# Comparing antibody variants against 7,8-dihydroneopterin aldolase

The target was bacterial 7,8-dihydroneopterin aldolase, an enzyme of folate synthesis. The site, approached by an antibody Fv, was a largely helical surface with adjoining loops.

Target sequence: MGSLGCIELRGLRVVGTHGALPEEQERAQPFEVDLDVEVDLGQAADSDDLADTVDYARAVQRAAAVVTGESFRLLEGLAGAIARAVLADQRARSVTVTVRKLRPPVAADLASVGVRLTRRSHAGTRPDPGTRPEAGDRPDPGYR

Starting Fv: VH: QVQLQESGPGLVKPSQTLSLTCSFSGFSLSKPLQVVGWIRQPSGKGLEWLAYIDWNDKKEYNPSLKSRLTISKDTSKNQVSLKITSVTAADTAVYFCARVMNNIPGYWGQGTLVTVSS VL: DIQMTQSTSSLSASVGDRVTITCRASQRIDNDLAWYQQKPGKAVKLLIYYAIFPRSGVPSRFSGSGSGTDYTLTISSLQQEDFATYFCQQSISLPVTFGQGTKLEIK

Structure prediction before any mutation:
């Protein structure tokens, strides 16, 4: 039994091509990403070994790879993809992703618009003999 | 849309220098975190990484080939070049360039065959 | 250097089959593993990276799994266009290295 803790990453700025507007699909724009990764810190706190905790440098790299290497119409889609990429690290129990569009296409003086979501690792022991939740998590085609 | 196209000599004689060019579009090595790399595949064999070059002109080479490899870029032309000196029959392969994200070649050219004669 | 081993070099299957292709790393790679599809004369396609994350546009019948040193690519219902050679690749350290490939052929 270990102690649950959170590894925090703030203000990762990455340029990517995401958005529903035609100009957004053609032109890269700046995004900002925050991550909160829930981990069992007891093993790493005892061993002082990187193999026993989430490597935050690799979490940054995985998030950046999604922002630079993929293209999503919705911020929810981008945030979900970042969450899945970070959760590929088995030691991560959950991740909360905040992604912000730093130049939002709105006629207002805003610093940013963003979404925040939390995903839990599927590596847990939660039996699901029926339908999978991810089938209901995909964006509704009518949402723009 | 990211596209990459390799060009090379097709045929090279042993002991000469093989020169390859990757021309790409849909991204630029002037932007942070952009990386282009070279991978080759000898006939009927697996893929072998050769080199990476990034936006900041940082270069990484496969240690087994490093003494023979030179990678360079021309950012204004969206081109990356690879030279392999002192070629032998073992350098006969299809050569690919790729846009790389965190050591993952995500977009590949179609490849160009280079045969070292004799 | 990290060696990547695909123990099966060739696999025969029929359209509609469920196919699994395995890949083993010589040391732990912490799910920094990618899967590629190669057809002759075509650009290589990235299918899966970080072991489980499908590239956008990749059909849902392709999935990745595994951890530590042992990884699997699964095609849940094989289609005609899926006959190709499949490679794994570790992305954790340089030199990045590839498996030898598994050629998927029509039975």
């Amino acid at each position: 039994m270990g102690s649950l803790g959170c590894i925090e990453l703030r203000g990762l700025r990455v340029v990517g091509t995401h958005g529903a507007l035609p100009e957004e699909q053609e032109r890269a724009q700046p995004f900002e990403v925050d991550l909160d990764v829930e981990v069992d810190l007891g093993q790493a706190a005892d061993s002082d070994d990187l193999a026993d905790t989430v490597d935050y440098a690799r979490a940054v790299q995985r998030a950046a790879a999604v922002v630079t290497g993929e293209s999503f119409r919705l911020l929810e889609g981008l945030a979900g993809a970042i969450a899945r990429a970070v959760l590929a690290d088995q030691r991560a129990r959950s991740v909360t992703v905040t992604v912000r569009k730093l130049r939002p296409p709105v006629a207002a003086d805003l610093a940013s618009v963003g979404v925040r979501l939390t995903r839990r690792s599927h590596a847990g022991t939660r039996p699901d003999p029926g339908t999978r939740p991810e089938a209901g998590d995909r964006p509704d085609p009518g949402y723009r | 849309q990211v596209q990459l196209q390799e060009s090379g000599p097709g045929l090279v004689k042993p002991s000469q220098t093989l020169s390859l060019t990757c021309s790409f579009s849909g991204f630029s090595l002037s932007k942070p975190l952009q990386v282009v790399g070279w991978i080759r595949q000898p006939s009927g064999k697996g893929l072998e990484w050769l080199a990476y070059i990034d936006w900041n002109d940082k270069k990484e080479y496969n240690p087994s080939l490093k003494s023979r490899l030179t990678i360079s870029k021309d950012t204004s032309k969206n081109q990356v070049s690879l030279k392999i000196t002192s070629v032998t029959a073992a350098d006969t392969a299809v050569y690919f360039c790729a846009r790389v994200m965190n050591n993952i070649p995500g977009y590949w050219g179609q490849g160009t065959l280079v045969t070292v004669s004799s | 250097d990290i060696q990547m081993t695909q123990s099966t070099s060739s696999l025969s299957a029929s359209v509609g089959d469920r196919v699994t292709i395995t890949c083993r790393a010589s040391q732990r790679i912490d799910n920094d593993l990618a899967w590629y599809q190669q057809k002759p004369g075509k650009a290589v396609k990235l299918l899966i990276y970080y072991a489980i994350f499908p590239r956008s546009g990749v059909p849902s019948r392709f999935s990745g799994s595994g951890s530590g040193t042992d990884y699997t690519l699964t095609i849940s219902s094989l289609q005609q266009e899926d006959f190709a050679t499949y490679f794994c690749q570790q992305s954790i350290s340089l030199p990045v290295t590839f498996g030898q490939g598994t050629k998927l052929e029509i039975k």

The structures and binding effects described here may be plausible, but all were computed rather than measured. Numbering runs sequentially along each chain, and antibody residues are marked VH or VL.

## 1. VH 99 and VL 50

The first candidate combined R to L at VH position 99 with Y to D at VL position 50. The arginine had hydrogen-bonded to the backbone of target T68, and the tyrosine had rested against target R62 and A85. Predicted affinity was far lower than for the start. No reliable pose emerged, and either mutation could have been responsible.

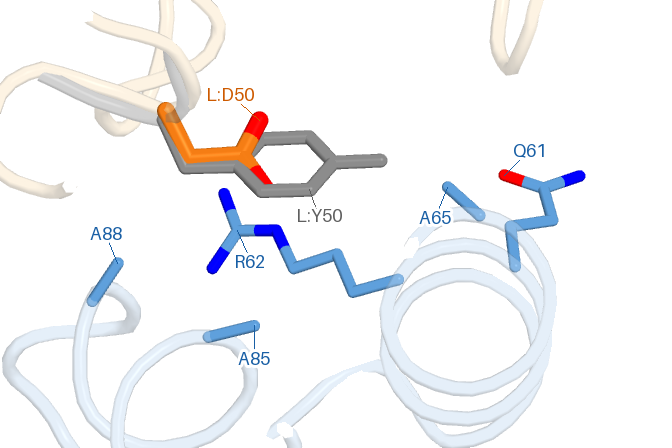
Y to D at VL position 50, overlaid on the earlier pose, with the old side chain gray, the new one orange and target residues, including R62 and A85, blue. Here and below, any dashes link polar atoms that lie close in one sampled model; some don't hold up in repeat predictions, and the text doesn't count them.

## 2. VH 107

Y to R at VH position 107 replaced a ring that only grazed target G69. This ranked worse and could not be placed confidently. So faint a contact does not explain the loss.

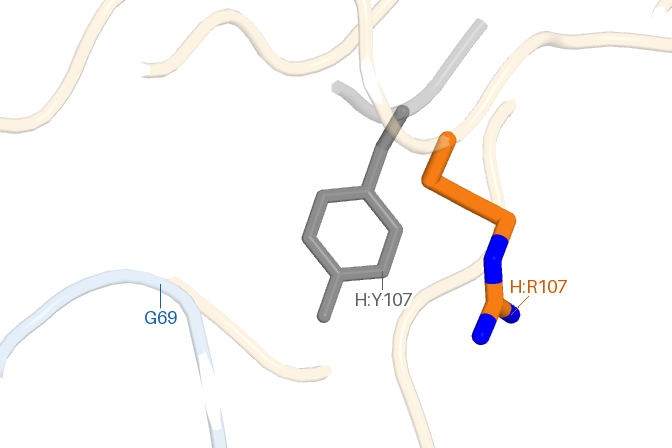
Y to R at VH position 107, beside target G69.

## 3. VL 55

The arginine changed by R to S at VL position 55 had formed a salt bridge with target E70 and a hydrogen bond to the G69 backbone. The calculation strongly disfavored the mutation. The pose was uncertain, but short, neutral serine probably could not replace those interactions.

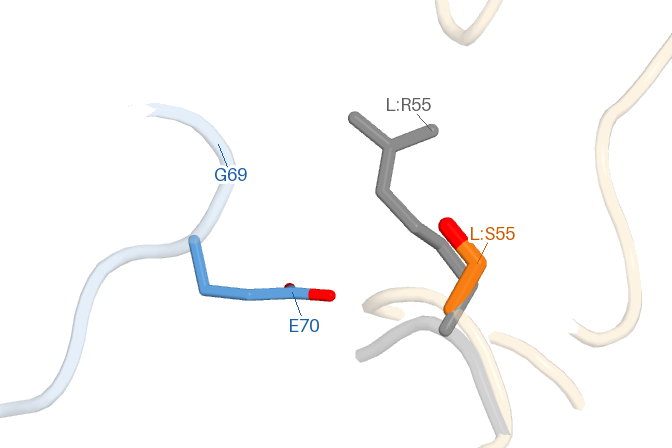
R to S at VL position 55, overlaid on the earlier pose near target G69 and E70.

## 4. VL 52

I to F at VL position 52 enlarged a residue with no consistent target contact. The ranking hardly moved, and the start was retained. In a shifted pose, the ring merely brushed target A88 and R126, apparently too lightly to matter.

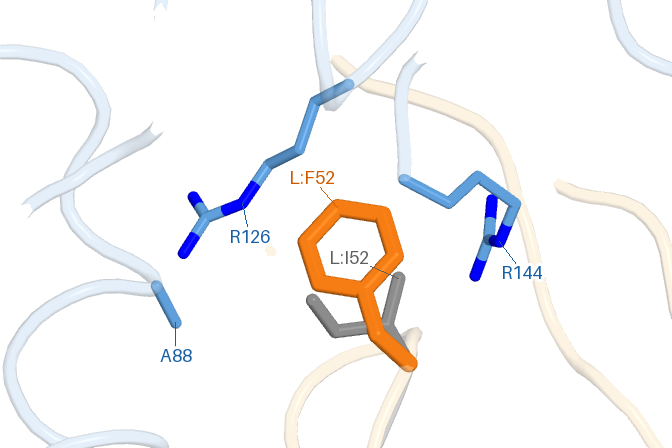
I to F at VL position 52 near target A88 and R126, with the old binder overlaid on the new pose.

## 5. VL 32

Next came D to F at VL position 32, where aspartate had formed salt bridges with target R58 and R62. This was predicted to weaken binding greatly, with no dependable pose. Both arginines probably missed their acidic partner, and the ring may also have crowded them.

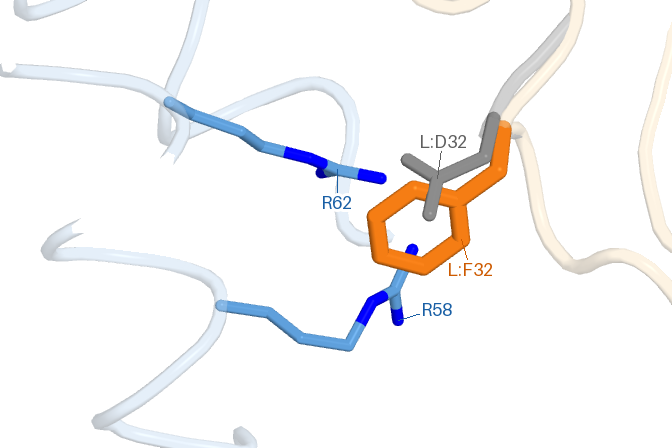
D to F at VL position 32, overlaid on the earlier pose near target R58 and R62.

## 6. VL 50

Y to L at VL position 50 changed only the tyrosine lying against target R62 and A85. The candidate ranked far worse, and its placement was unresolved. Hydrophobicity alone seemed insufficient, perhaps because a flat ring fits against arginine better than branched leucine does.

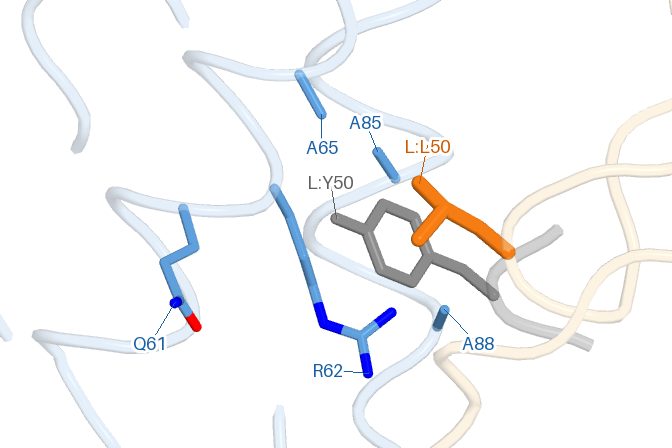
Y to L at VL position 50, near target R62, A65 and A85.

## 7. VH 99 and VL 30

R to A at VH position 99 accompanied D to P at VL position 30. The arginine had bonded to the target T68 backbone. The aspartate had paired with target R58 and R91, while its backbone hydrogen-bonded to R58 and R62. Predicted affinity fell sharply, and no trustworthy pose remained. Lost polar contacts or proline's constrained backbone could explain this, but the mutations were not separated.

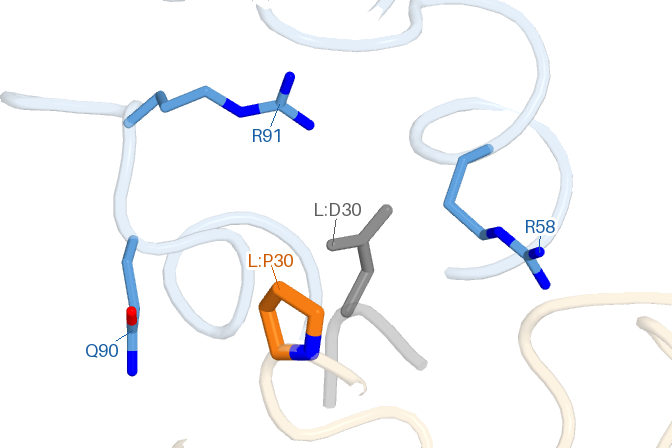
D to P at VL position 30, near target R58 and R91.

## 8. VH 31

K to L at VH position 31 replaced a lysine lacking any steady target contact. This ranked better and became the best design so far. The pose shifted and leucine settled against target V15, suggesting a useful hydrophobic contact.

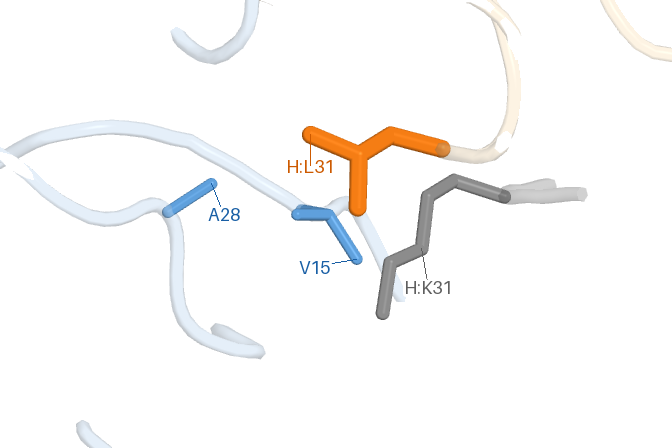
K to L at VH position 31, beside target V15 and A28.

## 9. VH 102 and VL 54

This candidate added N to D at VH position 102 and P to L at VL position 54. The asparagine had touched target Q61, whereas the proline had no regular partner. The calculation favored the pair, and both were carried forward.

VH D102 formed a salt bridge with target R58, while VL L54 still made no steady contact. Elsewhere, VL F53 gained contact with target E70, VL D30 lost its backbone bond to target R58, and VL Y50 lost contact with target A65. Charge pairing may have helped, although neither mutation was tested alone.

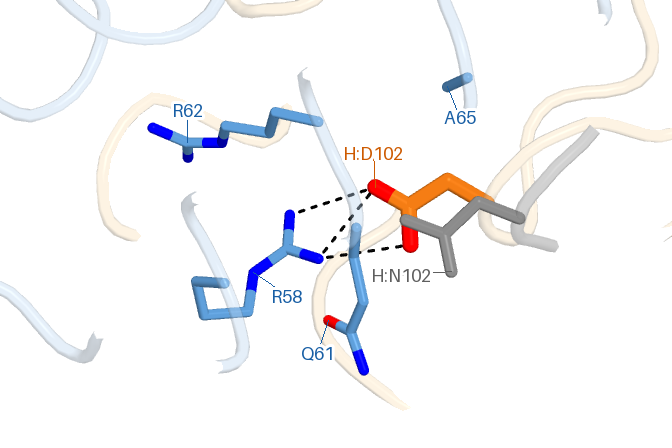
N to D at VH position 102, near target R58 and Q61.

## 10. VL 53

F to V at VL position 53 shrank a side chain spanning target V66, E70, A81, R84 and A85. Predicted affinity was much higher, making this the best design so far.

Valine kept the contacts with target A81, R84 and A85. As the pose shifted, VL Y49 reached target V66 and VL S56 reached target F72. VL D30 lost its salt bridge to target R91 but also escaped the like charge of target D89. The smaller residue plausibly let its neighbors sit more comfortably.

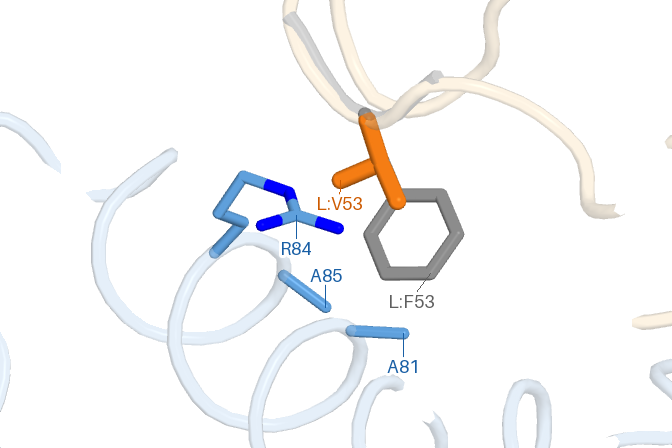
F to V at VL position 53 near target A81, R84 and A85, with the old binder overlaid on the new pose.

## 11. VH 31 and VL 54

L to A at VH position 31 was paired with L to F at VL position 54. By now the former only skimmed target V15 and A28, and the latter target E70. Predicted affinity was essentially unchanged, so neither was kept. In the altered pose, alanine made no steady contact, phenylalanine met target R84 and R132, and VL I52 reached target A88. Gains and losses may have cancelled.

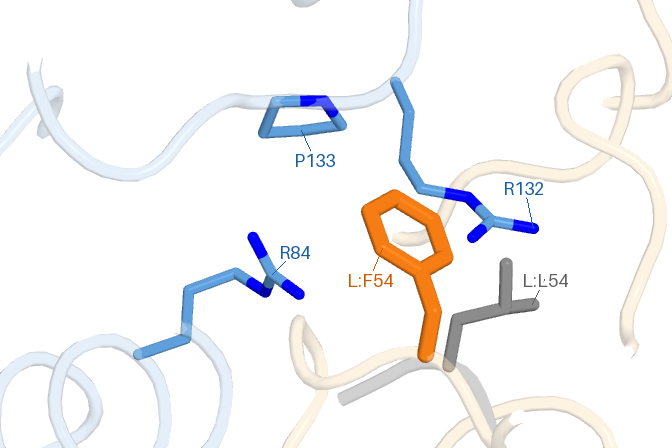
L to F at VL position 54, near target R84 and R132.

## 12. VL 53 and VL 55

Two VL mutations came together, V to D at position 53 and R to N at position 55. Valine had lain against target A81, R84 and A85, and arginine had engaged target G69 and E70. The pair ranked far worse, without a credible pose. Losing the arginine echoed candidate 3, though placing a charge against two alanines could also have been costly.

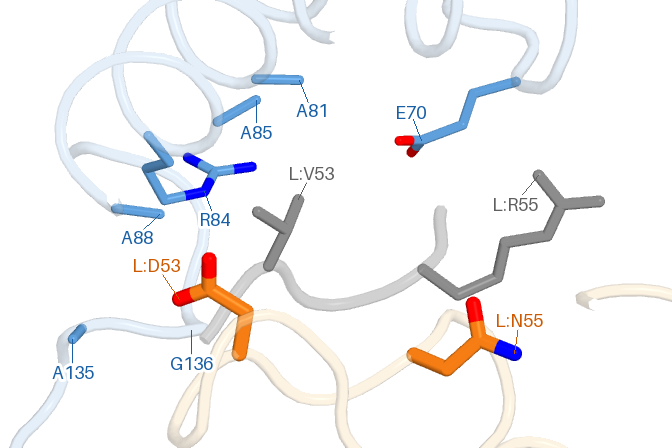
V to D at VL position 53 and R to N at VL position 55, near target E70, A81, R84 and A85.

## 13. VH 99

R to Y at VH position 99 exchanged the residue bonded to the target T68 backbone. The calculation showed no clear preference, so arginine stayed. In a shifted pose, tyrosine preserved that hydrogen bond and also leaned against T68. A donor with enough reach may matter more here than positive charge.

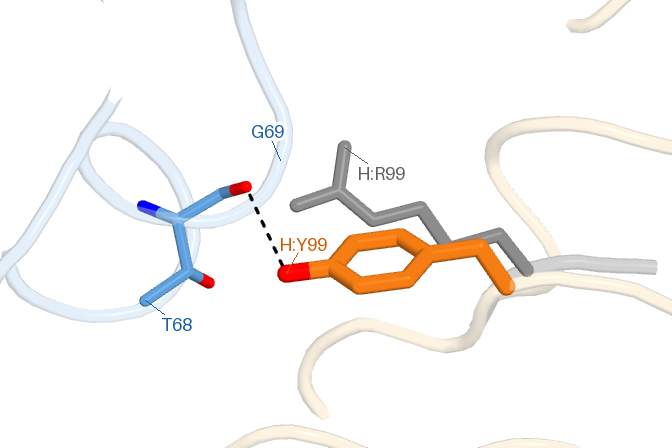
R to Y at VH position 99, beside target T68 and G69.

## 14. VH 107 and VL 31

Y to R at VH position 107 returned alongside N to D at VL position 31. The tyrosine had grazed target G69 and S71, while the asparagine had touched target A88 and hydrogen-bonded to its backbone. The candidate ranked about level and was not adopted.

With the pose shifted, VH R107 had no steady partner, and VL D31 touched target A88 without the bond. VL I52 gained target A88, and VL V53 lost target A81. Given candidate 2, the effect of VH R107 apparently depended on context.

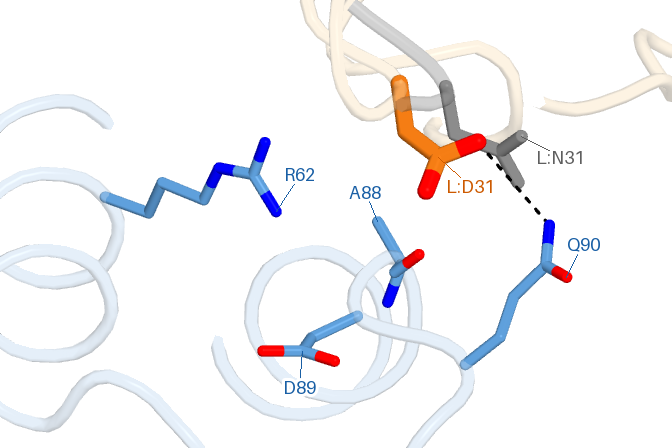
N to D at VL position 31, near target A88 and D89.

## 15. VL 49 and VL 53

In VL, Y to F at position 49 joined V to Y at position 53. The framework tyrosine had contacted target V66 and hydrogen-bonded to E70, while valine had covered target A81, R84 and A85. Together they were predicted to weaken binding.

VL F49 scarcely reached target E70. VL Y53 kept valine's contacts, added target V66 and bonded to E70. The pose moved, and although VL I52 gained target A88, VL R55 lost its bond to target G69 and its packing against E70, and VL S56 lost target F72. The larger ring may have displaced its neighbors, but the missing hydroxyl at VL position 49 could also have mattered.

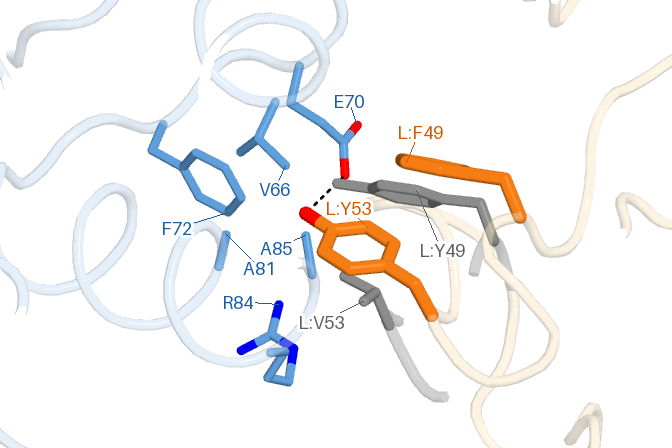
V to Y at VL position 53 and Y to F at VL position 49, near target V66, E70 and R84.

## 16. VL 52

I to A at VL position 52 trimmed a side chain now resting on target R84. Predicted affinity stayed similar, and isoleucine was retained. Alanine made no steady contact, and in the shifted pose VL V53 lost target A81. These contacts seemed dispensable.

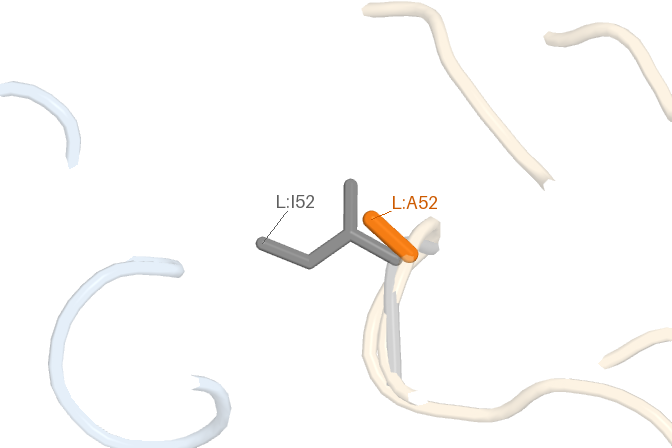
I to A at VL position 52, with the old binder overlaid on the new pose and no target residue close enough to draw.

## 17. VH 101 and VL 52

M to R at VH position 101 was combined with I to A at VL position 52. Methionine had nestled against target A65 and G69, and isoleucine against target R84. The calculation disfavored this candidate.

The new arginine touched and hydrogen-bonded to target T68, while alanine had no steady partner. The pose shifted, VL V53 lost target A81, and VL R55 lost its bond to target G69 and its packing against E70. Since the alanine alone was neutral, VH R101 was the likelier cause, perhaps fitting poorly on a small nonpolar patch.

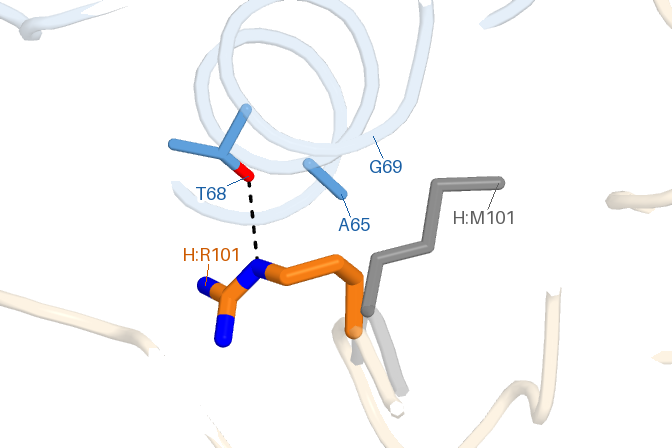
M to R at VH position 101, near target A65, T68 and G69.

## The best design and what the target wants

Candidate 10 was best overall and ranked far better than the start, with a confidently predicted interface. Its VH carried K to L at position 31 and N to D at position 102. Its VL carried F to V at position 53 and P to L at position 54.

Final Fv: VH: QVQLQESGPGLVKPSQTLSLTCSFSGFSLSLPLQVVGWIRQPSGKGLEWLAYIDWNDKKEYNPSLKSRLTISKDTSKNQVSLKITSVTAADTAVYFCARVMDNIPGYWGQGTLVTVSS VL: DIQMTQSTSSLSASVGDRVTITCRASQRIDNDLAWYQQKPGKAVKLLIYYAIVLRSGVPSRFSGSGSGTDYTLTISSLQQEDFATYFCQQSISLPVTFGQGTKLEIK

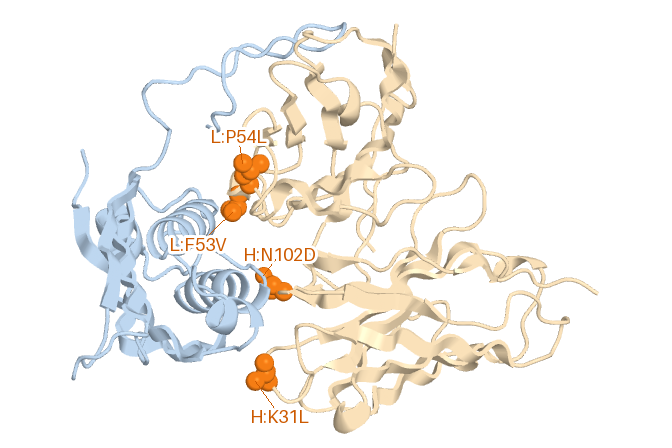
The final complex, with the target pale blue, the binder pale orange and side chains that differ from the start as orange spheres.

The predictions most clearly favored an acid at VL 32 facing target R58 and R62, tyrosine at VL 50 against target R62 and A85, and arginine at VL 55 engaging target G69 and E70. They also preferred compact, nonpolar valine at VL 53, with VL Y49 and S56 bonding to target E70.

Less directly, they supported a long hydrogen-bond donor at VH 99 and a flexible nonpolar residue at VH 101. VH L31 and D102 arrived in favored candidates, but neither remained a prominent contact in the final model. VL 52 tolerated both large and small nonpolar side chains.

The predictions argued against removing the charges at VL 32 and 55 or the ring at VL 50, and more tentatively against bulk or charge at VL 53 and arginine at VH 101. Extra contacts at one position were not favored when the network around target E70 loosened in exchange.